Biochemist: What stands out at this site?

Structural biologist: An arginine on one of the target's strands, its long, positively charged side chain flanked by two nearby histidines. The target is a biotin/lipoyl-containing protein from Achromobacter, possibly just one domain of it.

Biochemist: The binder is an antibody Fv, numbered sequentially along each chain.

The target sequence is MDIEVVMPAIGAGTTQGKILQWLKQSGDAVKAGDILAEIETDKAVIELEALDSGVLHRIHVPAGDTEVPVGDVIATLLSEGGAAAEAASPPPAPAAVPADAPAAH

The starting design is VH: EVQLQQSGPELVKPGASVKMSCKASGYTFTSYQMHWNKQSHGKSLEWIGYIFTNIGLAGYNHKFKGKATLTVDKSSSTAYMDVRTLTSEDSAVYYCGREDPSGLDYWGQGTTLTVSS VL: DVLMTQTPLSLPVSLGDQASISCRSSQTLVSKKGLTLLEWYLQKPGQSPKLLIYKVSDRASGVPDRFSGSGSGTDFTLKISRVEAEDLGVYYCFQSLHLPWTFGGGTKLEIK

A model of the two together, with the target as the first chain:
């Protein structure tokens, strides 16, 4: 299951921001509290803090001059809870080699 | 400039396996996912799966689980796809593609696989 | 799996005409928080696919503004305002919201 990360509201009246820099990349482990990005508004530069743990799956808005409305999705995380297993799981191991010997009974 | 150079065409017999490569240059290999797609002759594209190139963790289209295996070698900036237990249905052109926020922005030239008795 | 249905299968045009290609998905391509992940690719004869449009309507780098994407939910359209010879080939829509990610069947843009 992908968790959607949005452009946060930074204060009353803020309607958009820019992503100055991503501090995580696709495939990076993320813990709640980690800083994902630096965001610039007309009032401040702030740090985007992760609210959830998982793996950073996709960045949907690159760092740069693009103005991003508050509430727009900017990235997705694969949750630790296993919903990501279908998309992110390693392939299953090949069929097991023949059993060594049957257990003695 | 960003380039994805794929390995050359393969002619193989049914039941064999093949491992094809996609060598990246012109960018930081570990910063982008690599995707693989299949295009059977005269048909649309099918998405096979992706791999996180920094950690080697792959996700697959359920249709290709057990058929395809995705790996990377970070030191050579190369992604690999191994296709096993080949049949004529596996004959296709296979593309690697880099994912960035806009989508699959760069594609390899394709590797033609022909499975023939 | 999400079925992506393109119409028409083949679209003959004269140079300078407007062209319109439809893509319909069997499920909404809008995420819980409003992200719509629909892309368009062009495959010219003998070439790899190339990205034209992402997020329904955003043009990829270097794509001329005669290409425009629109739509919502399950219905999407690619328009070419004035077809040029370099636009000929097969157009594919693609959704990257629901696993497995899926392509449409393609629409061949060709000269009358």
């Amino acid at each position: 299951m992908d968790i959607e990360v949005v452009m946060p509201a930074i204060g009353a009246g803020t309607t958009q921001g820019k992503i100055l820099q991503w501090l995580k990349q696709s495939g990076d482990a993320v813990k709640a509290g980690d800083i994902l990005a630096e965001i610039e508004t007309d009032k401040a530069v702030i740090e985007l803090e992760a609210l959830d743990s998982g793996v950073l799956h996709r960045i949907h808005v690159p760092a740069g001059d693009t103005e991003v409305p508050v509430g727009d999705v900017i990235a997705t995380l694969l949750s630790e809870g296993g919903a990501a297993a279908e998309a992110a799981s390693p392939p299953p191991a090949p069929a097991a080699v023949p059993a060594d010997a049957p257990a003695a009974h | 400039e960003v380039q994805l150079q794929q390995s050359g065409p393969e002619l193989v017999k049914p039941g064999a396996s093949v491992k094809m490569s996609c060598k990246a240059s012109g960018y930081t290999f570990t910063s982008y996912q690599m995707h693989w797609n299949k295009q059977s002759h005269g048909k649309s594209l099918e998405w096979i799966g992706y791999i996180f190139t920094n950690i080697g963790l792959a996700g697959y289209n359920h249709k290709f689980k057990g058929k395809a295996t995705l790996t990377v070698d970070k030191s050579s900036s190369t992604a690999y796809m191994d296709v096993r237990t080949l049949t004529s249905e596996d004959s296709a052109v296979y593309y690697c593609g880099r994912e960035d926020p806009s989508g699959l922005d760069y594609w390899g030239q394709g590797t033609t696989l022909t499975v023939s008795s | 799996d999400v079925l992506m249905t393109q119409t028409p299968l083949s679209l003959p045009v004269s140079l300078g005409d407007q062209a319109s290609i439809s893509c319909r998905s069997s499920q909404t391509l809008v995420s819980k928080k409003g992200l719509t992940l629909l892309e368009w690719y062009l495959q010219k004869p003998g070439q790899s696919p190339k990205l034209l449009i992402y997020k329904v309507s955003d043009r990829a780098s270097g794509v001329p503004d005669r290409f425009s994407g629109s739509g919502s939910g399950t219905d999407f359209t690619l328009k070419i305002s004035r077809v040029e010879a370099e636009d000929l080939g097969v157009y594919y829509c693609f959704q990257s919201l629901h696993l497995p990610w899926t392509f449409g069947g393609g629409t061949k843009l060709e000269i009358k």

What is our evidence?

Structural biologist: Every structure and outcome here is computed by a prediction model, with no binding measured.

Biochemist: The first step is VL Ser31 to Gly, in CDR-L1. What happens?

Structural biologist: Computed binding goes down sharply. The serine hydrogen-bonds to the target's Glu4, and the variant has no reliable pose. Glycine lacks the hydroxyl and may also loosen the loop.

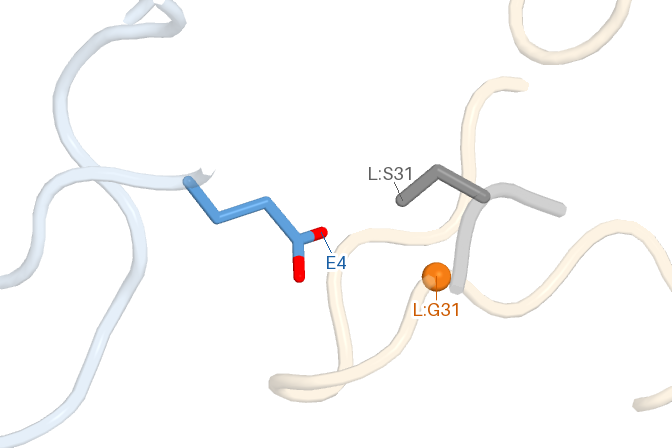
VL Ser31 to Gly beside the target's Glu4, with the old side chain gray, the new one orange and target residues blue. Here and below, any dashes link polar atoms that lie close in one sampled model; some don't hold up in repeat predictions, and the text doesn't count them.

Biochemist: And VH Phe52 to Leu, in CDR-H2?

Structural biologist: That is predicted to bind far more weakly. The ring lies against the target's Ser26, Gly27, Val55, His57 and Leu78. With leucine the placement becomes uncertain, perhaps because a smaller, branched side chain cannot cover that patch.

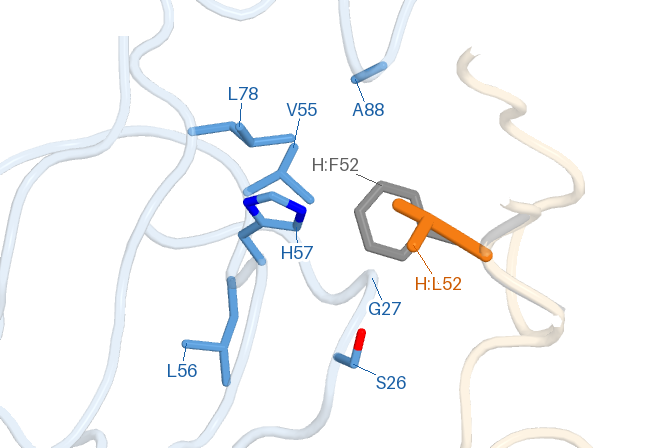
VH Phe52 to Leu, overlaid on the earlier pose, with target residues including Ser26, Gly27, Val55, His57 and Leu78.

Biochemist: What about VH Ala58 to Gln, in the same loop?

Structural biologist: Computed binding falls a long way, and no dependable pose emerges. The alanine has no consistent contact with the target, so the contacts don't explain this.

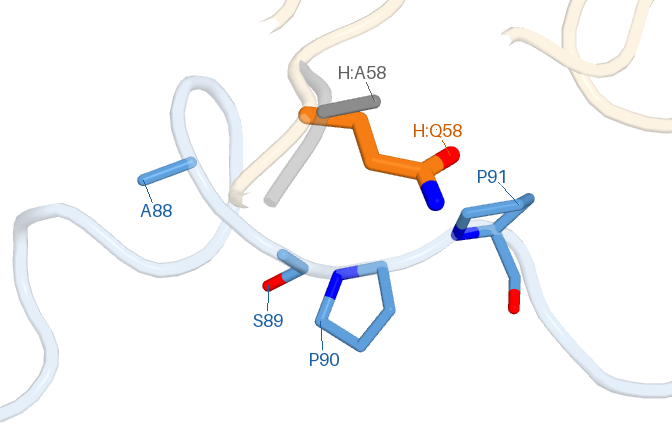
VH Ala58 to Gln, overlaid on the earlier pose, with the target's Ala88, Ser89, Pro90 and Pro91.

Biochemist: VH Tyr50 to Ile, also in CDR-H2?

Structural biologist: The prediction is for much weaker binding. The tyrosine only grazes the target's His57 and Leu78, yet the model cannot place the variant with confidence. The ring may support neighbouring binder residues.

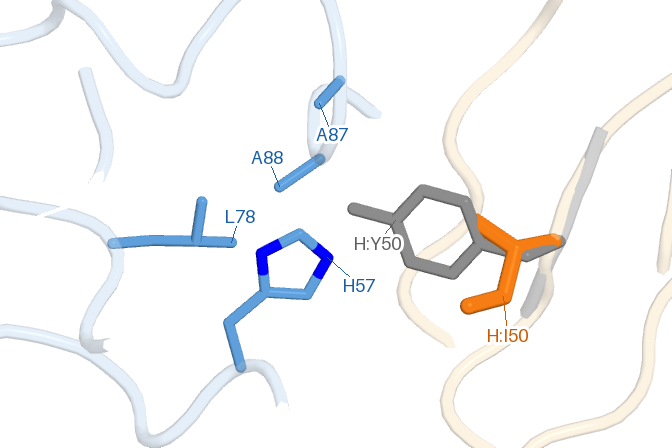
VH Tyr50 to Ile, overlaid on the earlier pose, with the target's His57, Leu78, Ala87 and Ala88.

Biochemist: How does VH Glu99 to Leu fare, in CDR-H3?

Structural biologist: Computed binding goes up sharply, and this becomes the running best. The glutamate lies against the target's Arg58 and forms a salt bridge with it. Leucine keeps the packing without the charge, and the pose shifts. Burying a carboxylate may cost more than the bridge repays, whereas leucine can suit the hydrocarbon part of an arginine.

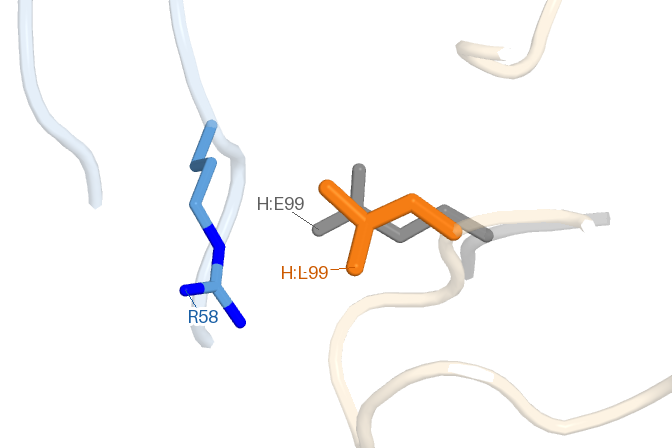
VH Glu99 to Leu beside the target's Arg58.

Biochemist: With that leucine in place, what does VL Ser31 to Asp do?

Structural biologist: It is predicted to bind much more weakly, with no settled pose. Serine can donate a hydrogen bond to the target's Glu4, while aspartate would probably repel it. Taken with glycine, this suggests the hydroxyl matters.

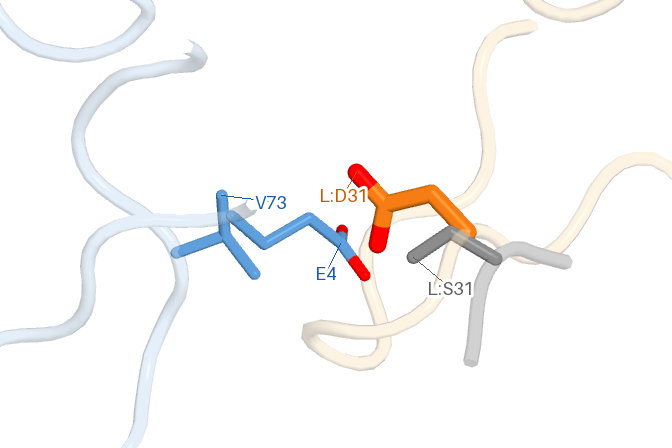
VL Ser31 to Asp, overlaid on the earlier pose, with the target's Glu4 and Val73.

Biochemist: And VL Leu99 to Ser, in CDR-L3?

Structural biologist: This design is predicted to bind more tightly and takes over as the running best. The leucine just brushes the target's Glu86, and serine makes no lasting contact. The pose moves, and VL Lys33 now rests against the target's Val6. The benefit may come from that repositioning, or from removing a greasy side chain with little to cover.

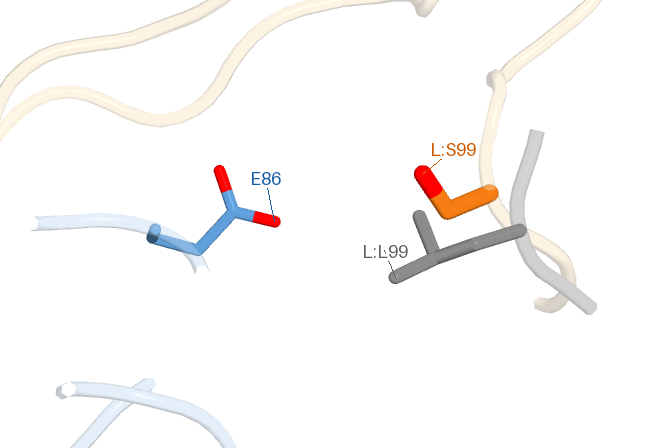
VL Leu99 to Ser with the target's Glu86.

Biochemist: Carrying both swaps, what about VH Ser31 to Lys, in CDR-H1?

Structural biologist: Computed binding drops steeply. Serine makes a hydrogen bond to the target's Gln25, and the lysine variant has no trustworthy placement. Lysine can donate hydrogen bonds too, but may be too long here.

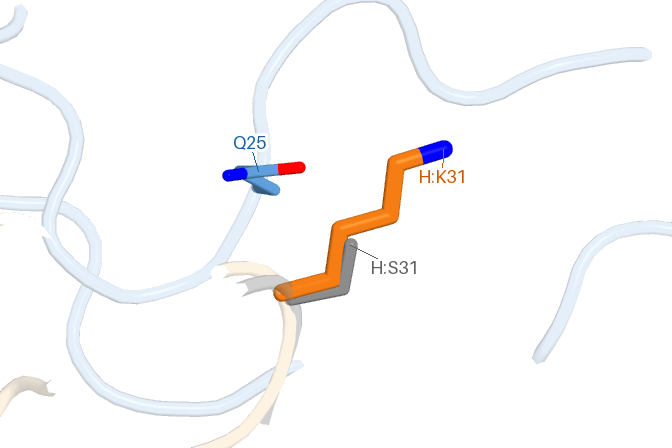
VH Ser31 to Lys, overlaid on the earlier pose, with the target's Gln25.

Biochemist: VH Phe52 to Pro?

Structural biologist: Far weaker binding is predicted, and the pose is unresolved. Like leucine, proline offers no flat aromatic face to the patch around the target's Gly27 and His57. It may also distort the loop.

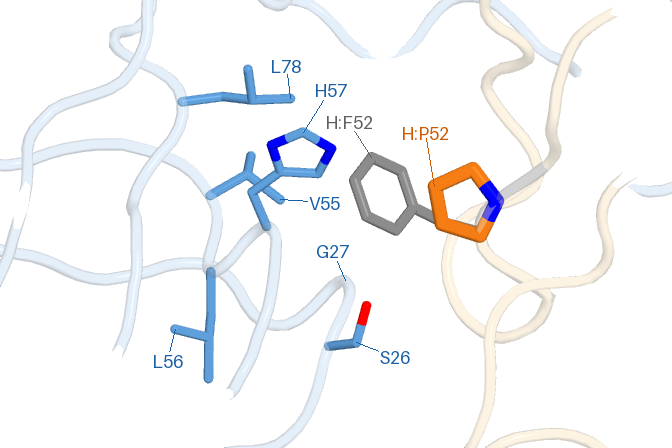
VH Phe52 to Pro, overlaid on the earlier pose, with the target's Ser26, Gly27, Val55, Leu56, His57 and Leu78.

Biochemist: What comes of VL Leu35 to Asn, in CDR-L1?

Structural biologist: Computed binding goes down a great deal. Leucine sits against the target's His60 and Val73, while the variant finds no convincing pose. A polar amide is probably a poor replacement for that nonpolar contact.

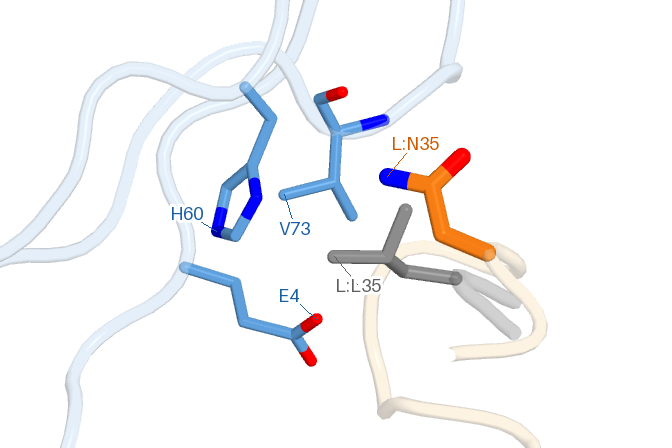
VL Leu35 to Asn, overlaid on the earlier pose, with the target's Glu4, His60 and Val73.

Biochemist: And VH Phe52 to Leu, now on the running best?

Structural biologist: Again it is predicted to bind far more weakly, with an uncertain placement. The swaps carried forward don't seem to relieve the need for a ring over the target's Val55, His57 and Leu78.

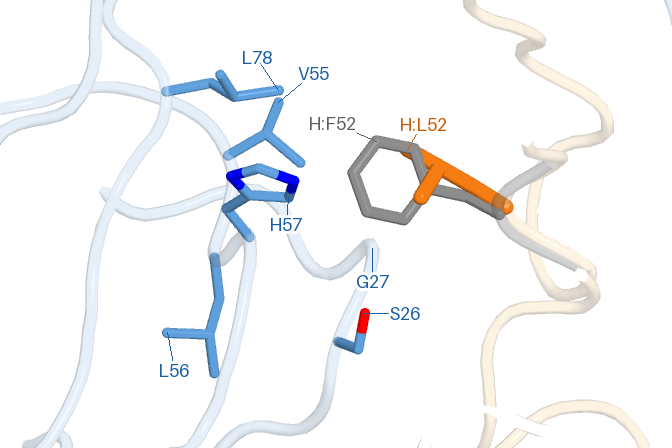
VH Phe52 to Leu, overlaid on the earlier pose, with the target's Ser26, Gly27, Val55, Leu56, His57 and Leu78.

Biochemist: How about VH Ser31 to Leu?

Structural biologist: There is a large fall in computed binding, and no firm pose. Leucine's side chain cannot hydrogen-bond to the target's Gln25. Since lysine fares badly too, the position appears to want something both small and polar.

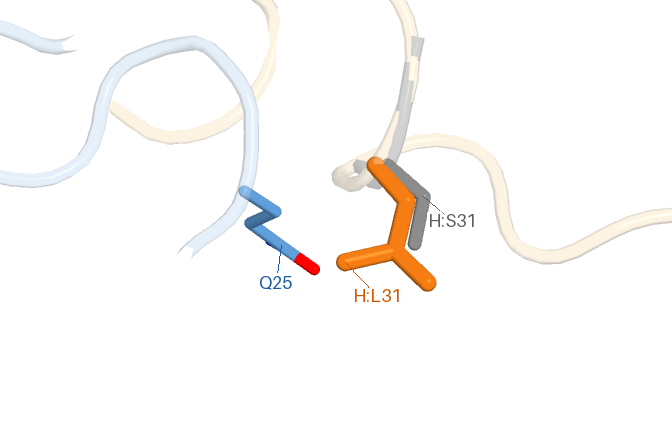
VH Ser31 to Leu, overlaid on the earlier pose, with the target's Gln25.

Biochemist: What does VH Leu99 to Tyr give?

Structural biologist: It is predicted to bind much more weakly. Leucine fits against the target's Arg58, but with tyrosine the complex is poorly defined. Aromatic rings often stack on arginine, so the obstacle may be space. Of the three residues tried, the mid-sized, uncharged one does best.

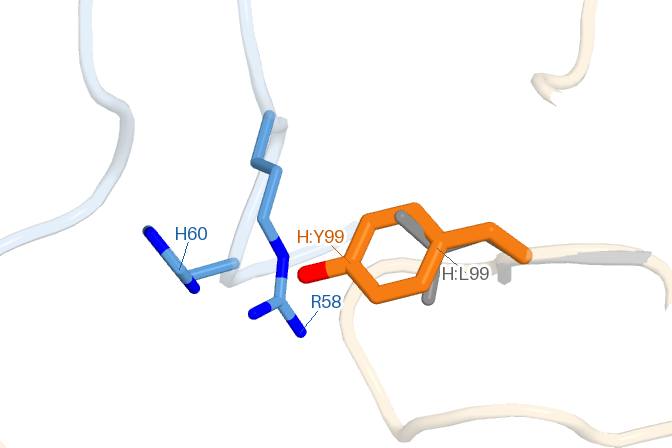
VH Leu99 to Tyr, overlaid on the earlier pose, with the target's Arg58 and His60.

Biochemist: VH Asn54 to Asp, in CDR-H2?

Structural biologist: Computed binding goes down markedly, leaving no credible pose. Asparagine lies against the target's Gly27 and hydrogen-bonds to Asp28 and the Ser26 backbone. Aspartate has nearly the same shape, but loses the amide donor and would probably repel Asp28.

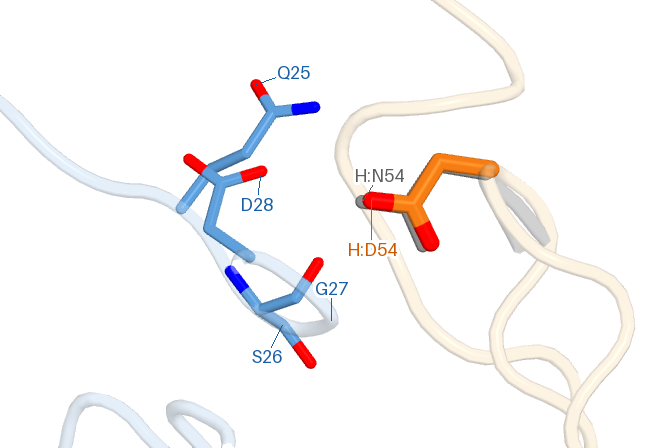
VH Asn54 to Asp, overlaid on the earlier pose, with the target's Gln25, Ser26, Gly27 and Asp28.

Biochemist: And VL Trp101 to Tyr, in CDR-L3?

Structural biologist: Computed binding goes up, making this the running best. Tryptophan packs against the target's Arg58, whereas tyrosine only skims His57, and the pose adjusts. Less direct contact doesn't explain a gain, though the smaller ring may let the arginine settle differently.

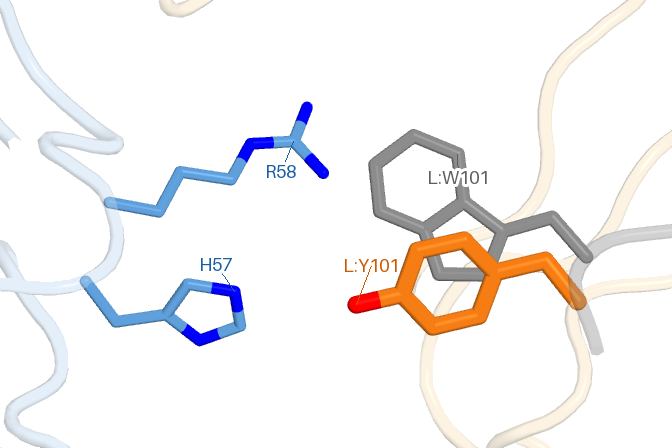
VL Trp101 to Tyr with the target's His57 and Arg58.

Biochemist: Which design is best overall?

Structural biologist: The one combining VH Glu99 to Leu, VL Leu99 to Ser and VL Trp101 to Tyr. It is predicted to bind far more tightly than the start, with a confidently modelled interface.

Its sequence is VH: EVQLQQSGPELVKPGASVKMSCKASGYTFTSYQMHWNKQSHGKSLEWIGYIFTNIGLAGYNHKFKGKATLTVDKSSSTAYMDVRTLTSEDSAVYYCGRLDPSGLDYWGQGTTLTVSS VL: DVLMTQTPLSLPVSLGDQASISCRSSQTLVSKKGLTLLEWYLQKPGQSPKLLIYKVSDRASGVPDRFSGSGSGTDFTLKISRVEAEDLGVYYCFQSLHSPYTFGGGTKLEIK

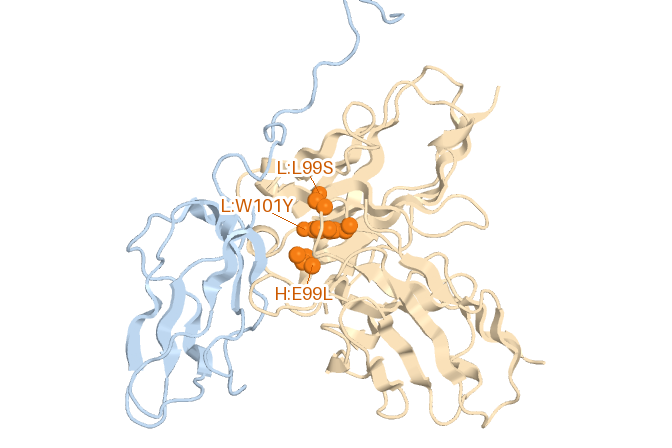
The whole final complex, with the target pale blue, the binder pale orange and the side chains that differ from the start as orange spheres.

Biochemist: So what does this target want from a binder?

Structural biologist: The predictions favor a mid-sized nonpolar side chain at VH 99, against the target's Arg58. In the final model, that arginine gets its polar partners elsewhere: a salt bridge from VL Glu39, and hydrogen bonds from VL Ser96 and the VH Pro101 backbone.

They also favor aromatic rings at VH 50 and 52, by the target's His57, and leucine at VL 35, over His60 and Val73. The polar contacts suit neutral hydrogen-bond donors: serine at VH 31 for Gln25, serine at VL 31 for Glu4, and asparagine at VH 54 for Ser26 and Asp28. In CDR-L3, the smaller Ser99 and Tyr101 are preferred.

The predictions argue against acids facing the target's Glu4 or Asp28, larger side chains at VH 31 or 58, and either glutamate or tyrosine at VH 99.